# Tuning a nanobody against a Bacillaceae lipase

The target is a lipase, a fat-cleaving enzyme, from the Bacillaceae family. The binder is a 122-residue nanobody.

Target sequence, possibly a single domain: MMRIEPLFYRPLALDLLYACVLAYKQYAQGGTFDVPEGYRLIKSFKASAVGVQEWFGFILESDDSIVIAFRGTQSEADWIADARIRQRPYPYNQQAGLVHEGFLAVYESCRDEIFETYQSLTPKPLYITGHSLGGALAALHALDVATNASFPEVTMYNYGAPRVGDPQFVQTYTNLVSNSRCFVNTTDTVPKIPPKRLYSPSTKQTIYYDQDPLQLSFTIQTGSTIGNHNPQTYSVGIWMMSDYPILVQK

Starting nanobody: QVQLQESGGGLVQAGGSLRLSCAASGTLDSDSLAGWYRQAPGKERELVAGITYDGITDYADSVKGRFTISRDNAKNTVYLQMNSLKPEDTAVYYCAVREMEEGILRISTEYWGQGTQVTVSS

Backbone model:
Amino acid sequence: MMRIEPLFYRPLALDLLYACVLAYKQYAQGGTFDVPEGYRLIKSFKASAVGVQEWFGFILESDDSIVIAFRGTQSEADWIADARIRQRPYPYNQQAGLVHEGFLAVYESCRDEIFETYQSLTPKPLYITGHSLGGALAALHALDVATNASFPEVTMYNYGAPRVGDPQFVQTYTNLVSNSRCFVNTTDTVPKIPPKRLYSPSTKQTIYYDQDPLQLSFTIQTGSTIGNHNPQTYSVGIWMMSDYPILVQK
Amino acid sequence: QVQLQESGGGLVQAGGSLRLSCAASGTLDSDSLAGWYRQAPGKERELVAGITYDGITDYADSVKGRFTISRDNAKNTVYLQMNSLKPEDTAVYYCAVREMEEGILRISTEYWGQGTQVTVSS
Repeated sequence: MMRIEPLFYRPLALDLLYACVLAYKQYAQGGTFDVPEGYRLIKSFKASAVGVQEWFGFILESDDSIVIAFRGTQSEADWIADARIRQRPYPYNQQAGLVHEGFLAVYESCRDEIFETYQSLTPKPLYITGHSLGGALAALHALDVATNASFPEVTMYNYGAPRVGDPQFVQTYTNLVSNSRCFVNTTDTVPKIPPKRLYSPSTKQTIYYDQDPLQLSFTIQTGSTIGNHNPQTYSVGIWMMSDYPILVQK
Repeated sequence: QVQLQESGGGLVQAGGSLRLSCAASGTLDSDSLAGWYRQAPGKERELVAGITYDGITDYADSVKGRFTISRDNAKNTVYLQMNSLKPEDTAVYYCAVREMEEGILRISTEYWGQGTQVTVSS
């Protein structure tokens, strides 16, 4: 049975993008941020990005929803752009192929605390989000949750996210995380790294990366690389972009 | 809750110009979006221009190059400069603001003005 749905839910996309902004505010304010009305802060968590524990996100709960946001790092844009290309097996699903070693290391540093927190919650729809590096962490988390947790619904919306893993990772992700949307400004360089194919001199092997096939794009040129990647640019771009109806198999 | 008041509408001949203004009742936060919708009789409302607090803009294809959105954050005011007006631009124009701070997963987070009529005669 087929039903008509929008390509994405615009209020949800803008609200989850704001959750990404709150994660940047958490970091900038030393761990605190203004919790939205109707929500409780369940957990603030740290992760180790460059050998130092930093505030990297939070879990919020309302009467009907759980929201987790992973922080990106604009101050670490060179870290992402340096494109450390080495990959490791994804440890949380045996069929999921290879993922970026650096993104995985950050996720591993906070993963167990997040799952312990979930054990204390009544299952509700879970919304997973992140901008930039946080968008990569959100994708890693979404597959982990789809494999190893029991939420009634799992939704992942991310913004300006780099490529996370190889073609096998993307195939496994797509099969298991059905309610996933990746928003991309076509002038943003971060979603284009790491390249889909490159040679690794250290391993003497070709390294492959791929991206979620359902990428939703808009085009805004701000005149700078930082501006084209900025969450605010994503906000107006998503507000203006088409959510044309699609047929979805029930 | 923010209240919005539009002004500057009216009757103008094709090829002419109008400037719409939208005054907000209070200070808009630094993450807010502001924009202009229009609705012609018998048609759905469409968002024709949007602007971030820091001045990043986007436009519907139908108005690109003719309309310019701007905002003055000190005055809590948003403007739409409409040039080279066509009869097809005839509509009620509504100012809208989306306050990003008010809630996550809230269905209705946009505030709307009462609208101002723009009529473009041939």

The site includes two helical stretches of the lipase, around Asp15 and Trp239, and a loop around Pro36. Numbering is sequential along each chain, with no antibody scheme. All structures and outcomes here are computed, not measured.

Each trial alters the parent, the best design so far. Changed residues are always the nanobody's, and the residues they touch are the lipase's.

## Trial 1: M100G+E102S

In the CDR3 loop, Met100 rests against Leu14 and Tyr18, while Glu102 grazes Glu37. Given M100G+E102S, the variant is expected to outbind the starting design, and it becomes the parent.

Gly100 only brushes Tyr18, and Ser102 has no lasting contact. The gain may come from a more flexible loop or from removing an acid near the lipase's Glu37.

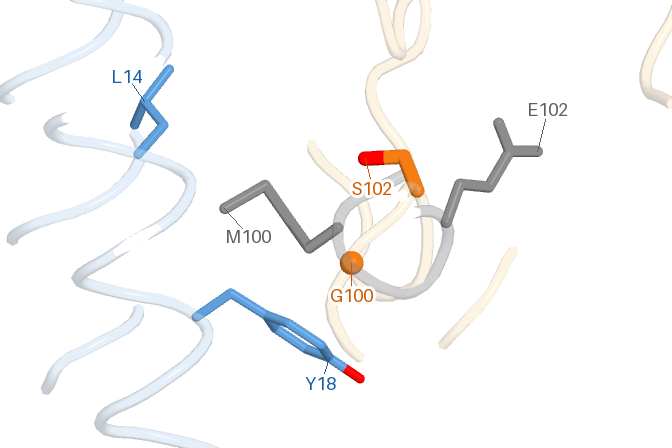
M100G+E102S beside the lipase's Leu14 and Tyr18, with old side chains gray, new ones orange and target residues blue. These views use one predicted model apiece and draw its polar contacts as dashes; the text follows the consensus of the predictions, so the two can differ.

## Trial 2: G100D+R106V

Gly100 brushes Tyr18, and Arg106 lightly touches Asp15, Glu37 and Gly38. Computationally, the binder carrying G100D+R106V binds much less favorably than the parent, which stays.

Asp100 leans on Tyr18, while Val106 keeps just a faint contact with Asp15. Adding an acid and removing a base probably suits this acidic patch poorly.

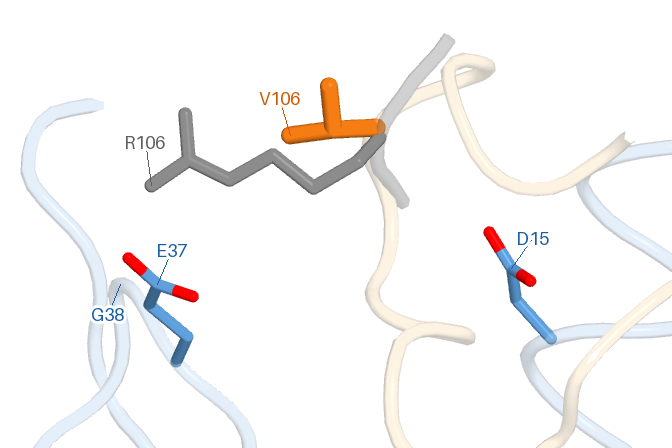
R106V near the lipase's Asp15, Glu37 and Gly38.

## Trial 3: Y59N+L105F

Tyr59, in CDR2, skims Met240. Leu105 nestles against Leu12, Val67 and Tyr127, with a backbone hydrogen bond to Asp15. Judged against the parent, the variant's predicted hold is looser, and it is dropped.

Asn59 still skims Met240, and Phe105 trades Val67 for Tyr39. The nanobody's Asp54 gains a hydrogen bond to Gln232, but its Arg98 loses a salt bridge to Asp15 and its Glu110 no longer lies against Trp239. The larger ring may unsettle CDR3.

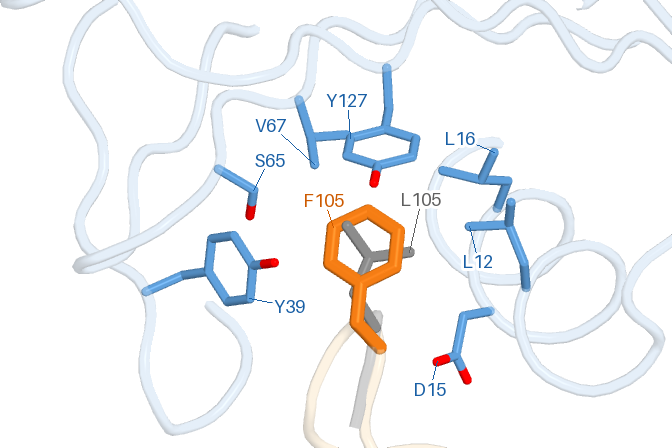
L105F among lipase residues including Leu12, Tyr39, Val67 and Tyr127.

## Trial 4: L33F+D58L

Leu33, in CDR1, sits against Ser235, Val236 and Trp239. Asp58, in CDR2, meets Ile220 and Met240. Predicted binding for L33F+D58L shows a large decrease, so the parent stands.

The variant's placement is too uncertain to read contacts from. Phenylalanine might crowd the helix, but that is a guess.

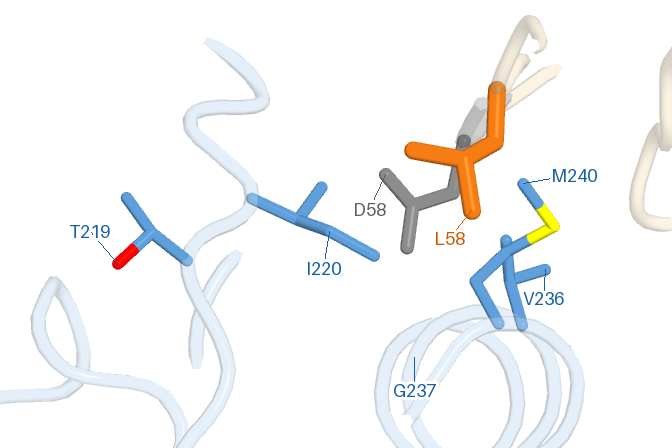
D58L with the lipase's Ile220, Val236 and Met240.

## Trial 5: I104N+I107L

Ile104 contacts Asp15, Ala19, Pro36 and Tyr39, and its backbone hydrogen-bonds to Tyr39. Ile107 has no consistent partner. For this variant, predicted affinity rises, and both changes are carried forward.

Leu107 takes over the patch at Asp15, Pro36 and Tyr39, leaving Asn104 grazing Glu37 and Gly38. The backbone bond to Asp15 passes from the nanobody's Leu105 to its Ser108, and its framework Tyr37 now touches and hydrogen-bonds to Trp239. CDR3 seems to settle into a better arrangement, with a different greasy side chain covering the same spot.

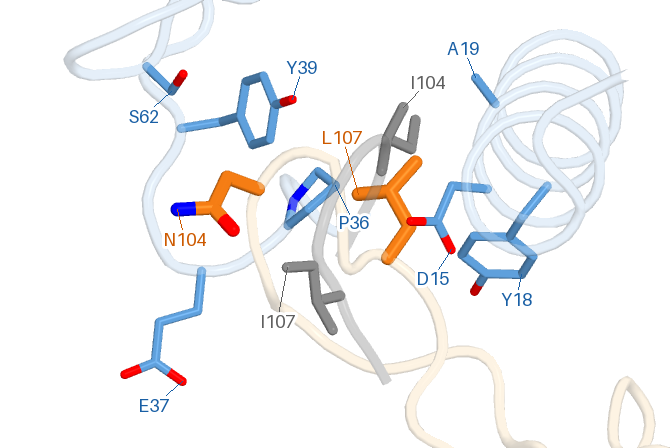
I104N+I107L near the lipase's Asp15, Pro36 and Tyr39, with the old binder laid onto the new pose.

## Trial 6: E101G+S108T

Glu101 just reaches Tyr18, and Ser108 hydrogen-bonds to Asp15 through both backbone and side chain. With E101G+S108T, the variant is expected to surpass the parent in binding, and it takes over.

Thr108 keeps those bonds and adds contact with Tyr18, plausibly because threonine retains the hydroxyl while supplying a methyl group. Gly101 only brushes Pro36, but shedding another acid may also help.

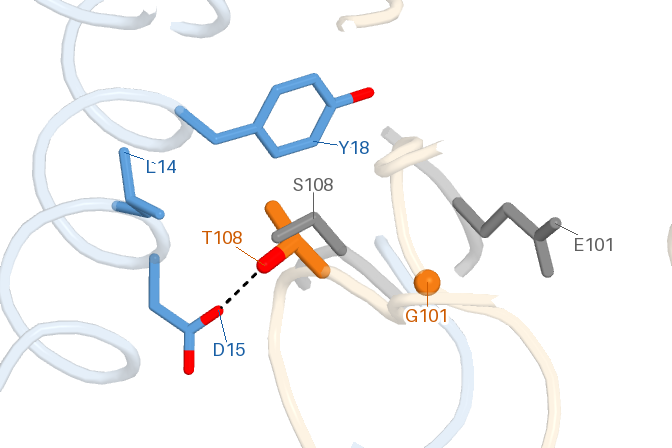
E101G+S108T by the lipase's Leu14, Asp15 and Tyr18.

## Trial 7: G101Y+R106V

Gly101 brushes Pro36, while Arg106 lightly touches Pro11, Asp15, Glu37 and Tyr39. In the model, this binder compares very unfavorably with the parent and is set aside.

Tyr101 presses against Pro36 and Glu37, Val106 grazes Asp15 and Tyr39, and the nanobody's Leu107 gains a backbone bond to Asp15. Extra contacts evidently guarantee little. R106V has now featured in two large losses, which casts suspicion on valine here, though it is never tested alone.

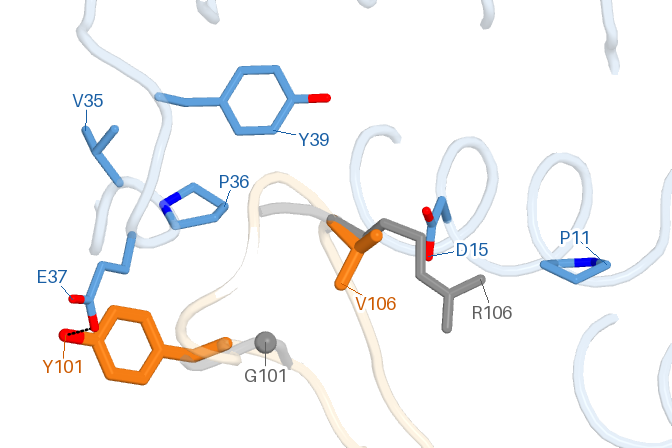
G101Y+R106V near the lipase's Asp15, Pro36, Glu37 and Tyr39.

## Trial 8: L33R+Y59Q

Leu33 lies against Ser235, Val236 and Trp239, and Tyr59 skims Met240. The variant's modelled grip is much looser than the parent's, so neither change is kept.

Gln59 still skims Met240. Arg33 loses Val236, and the nanobody's Ala96 and Glu110 both come away from Trp239. A long, charged side chain probably disturbs the close fit around this tryptophan.

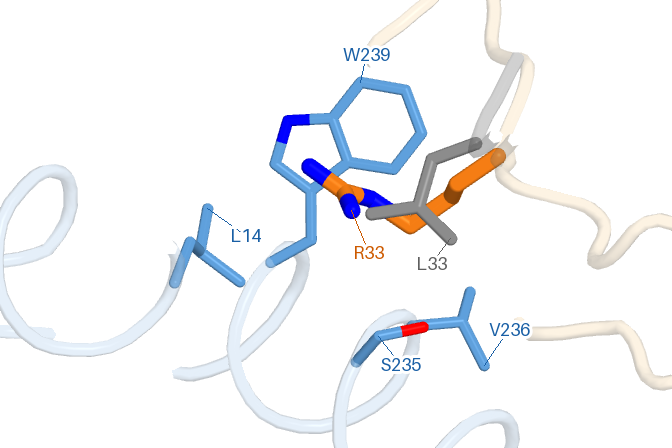
L33R facing the lipase's Ser235, Val236 and Trp239.

## Trial 9: G103L+R106H

Gly103 makes a backbone hydrogen bond to Glu37, and Arg106 has light contacts around Asp15 and Glu37. The prediction for G103L+R106H is essentially no change in binding, and the parent remains.

The pose shifts, however. Leu103 meets Asp15, Pro36, Tyr39 and Val67, while His106 touches and hydrogen-bonds to Tyr127. The nanobody's Tyr37 lets go of Trp239, and its Asp31 loses a bond to Gln232. Gains and losses appear to cancel, and arginine at 106 proves replaceable in this arrangement.

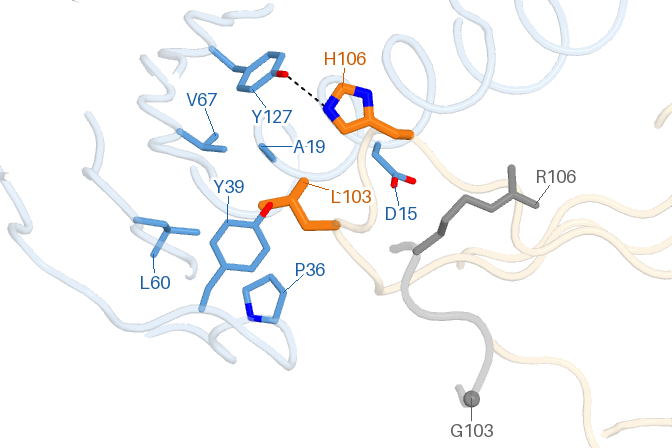
G103L+R106H near the lipase's Pro36, Tyr39, Val67 and Tyr127, with the old binder laid onto the new pose.

## Trial 10: I56E+D58S

In CDR2, Ile56 rests on Thr222 and Thr233, and Asp58 on Ile220 and Met240. Computed affinity falls relative to the parent, and the pair is discarded.

Glu56 keeps only Thr222, and Ser58 only Met240. A charged replacement for isoleucine and a shorter one for aspartate likely cover this uncharged surface less well.

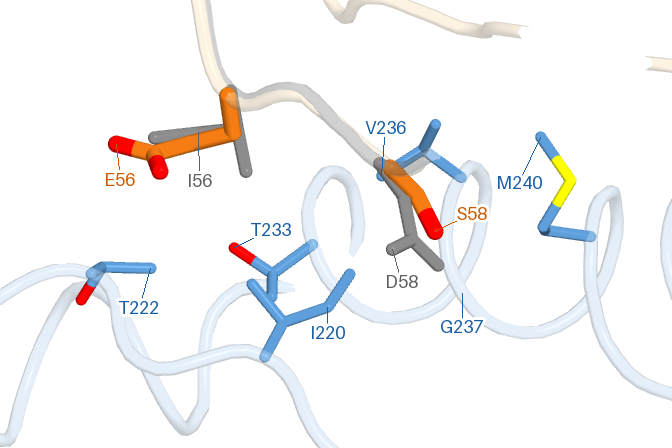
I56E+D58S against the lipase's Ile220, Thr222, Thr233 and Met240.

## Trial 11: L33I+L105Y

Leu33 contacts Ser235, Val236 and Trp239, while Leu105 by now only skirts Glu37, Gly38 and Tyr39. Given L33I+L105Y, the variant is expected to roughly equal the parent in binding, so the parent is retained.

Ile33 loses Val236, and Tyr105 settles against Gly38. The nanobody's Asp31 gains a backbone bond to Gln232, and its Glu110 a hydrogen bond to Trp239. A similar-sized aliphatic residue seems acceptable at 33. Position 105, more peripheral than in trial 3, apparently has room for a ring.

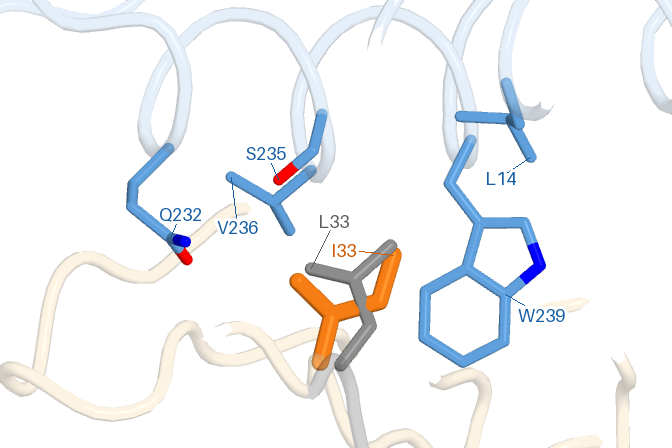
L33I beside the lipase's Ser235, Val236 and Trp239.

## Trial 12: L33P+G100I

Leu33 again starts against Ser235, Val236 and Trp239, with Gly100 brushing Tyr18. Computationally, the variant binds far less favorably than the parent and goes no further.

Pro33 retains only Trp239. Ile100 leans on Tyr18, and the nanobody's Glu110 gains a hydrogen bond to Trp239. Proline may cover too little of the helix or strain the backbone, and isoleucine may stiffen CDR3.

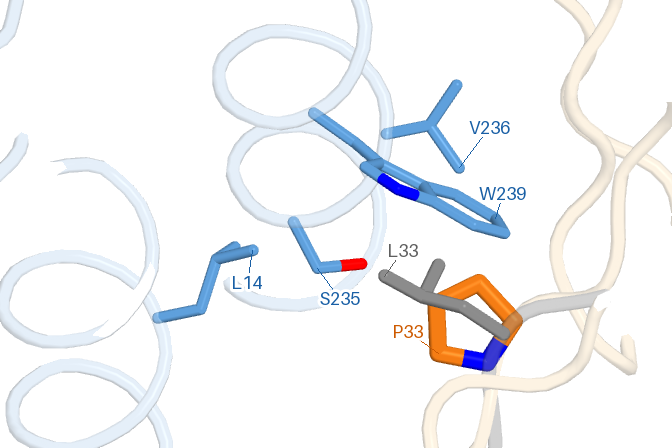
L33P near the lipase's Ser235, Val236 and Trp239.

## Trial 13: L33Y+R98L

Alongside Leu33 and its three helix partners, Arg98 lies against Leu14 and forms a salt bridge with Asp15. Judged against the parent, the predicted hold is far looser, and the parent stays.

Tyr33 keeps all three partners. Leu98 touches Trp239 in place of Leu14 and Asp15, while the nanobody's Glu110 slips off Trp239. The missing salt bridge is a likely cost, although tyrosine's bulk could contribute.

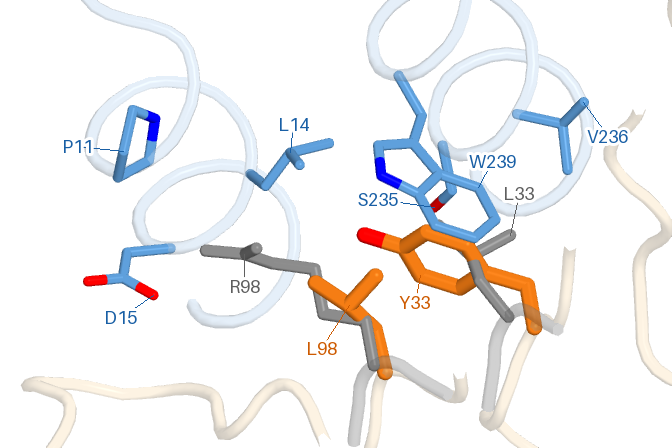
L33Y+R98L with the lipase's Leu14, Asp15, Val236 and Trp239.

## Trial 14: G101S+E110Y

Gly101 brushes Pro36, and Glu110 lies against Trp239. The computed effect of G101S+E110Y is a large decrease in binding, so it is not adopted.

Ser101 grazes Tyr18 and Glu37, Tyr110 still meets Trp239, and the nanobody's Asp31 loses its hydrogen bond to Gln232. These modest differences do not explain so large a drop.

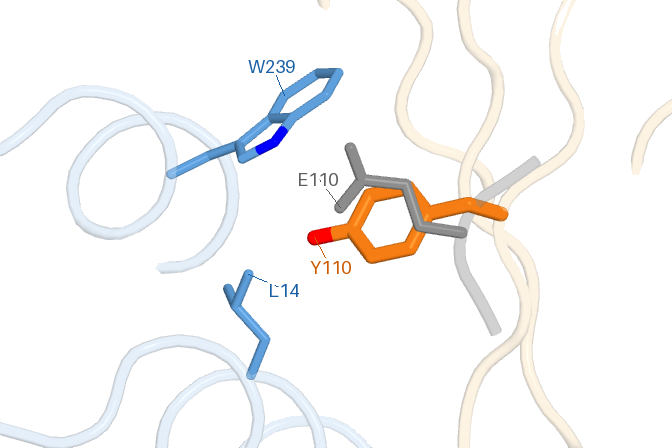
E110Y next to the lipase's Leu14 and Trp239.

## The final design

The best design comes from trial 6 and carries M100G+E101G+E102S+I104N+I107L+S108T, all in CDR3. It is predicted to bind far better than the start, with a confidently modelled interface.

Final nanobody: QVQLQESGGGLVQAGGSLRLSCAASGTLDSDSLAGWYRQAPGKERELVAGITYDGITDYADSVKGRFTISRDNAKNTVYLQMNSLKPEDTAVYYCAVREGGSGNLRLTTEYWGQGTQVTVSS

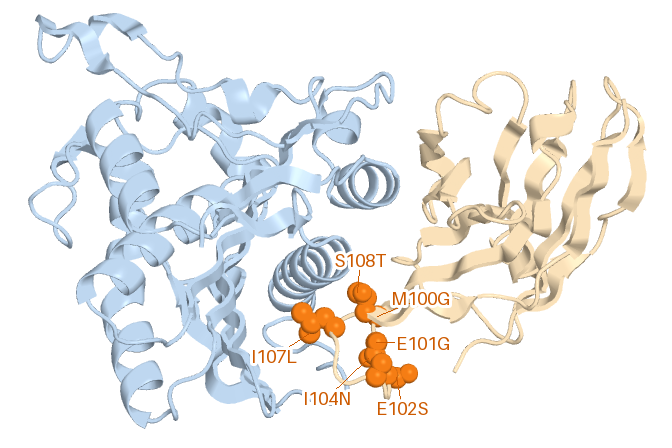
The final complex, with the lipase pale blue, the nanobody pale orange and side chains that differ from the start as orange spheres.

## What this lipase wants from a binder

Every trial pairs two changes, so preferences at single positions are inferences. Around the lipase's Asp15, the predictions favor a salt bridge from the binder's Arg98, hydrogen bonds from Thr108, and an aliphatic Leu107 that also covers the lipase's Pro36 and Tyr39. Small, uncharged residues at binder positions 100 to 102 are favored, particularly glycine at the first two.

The lipase's Trp239 is the other hub, surrounded by the binder's Leu33, Tyr37, Leu47, Ala96 and Glu110. Leucine or isoleucine suits position 33. At the edges, the favored design keeps Ile56 and Asp58 against the lipase's uncharged surface, and Asp31 paired with the lipase's Lys25 and Gln232.

The predictions argue against acids at 100 to 102, valine at 106, tyrosine at 110, giving up Arg98, and aromatic residues, arginine or proline at 33.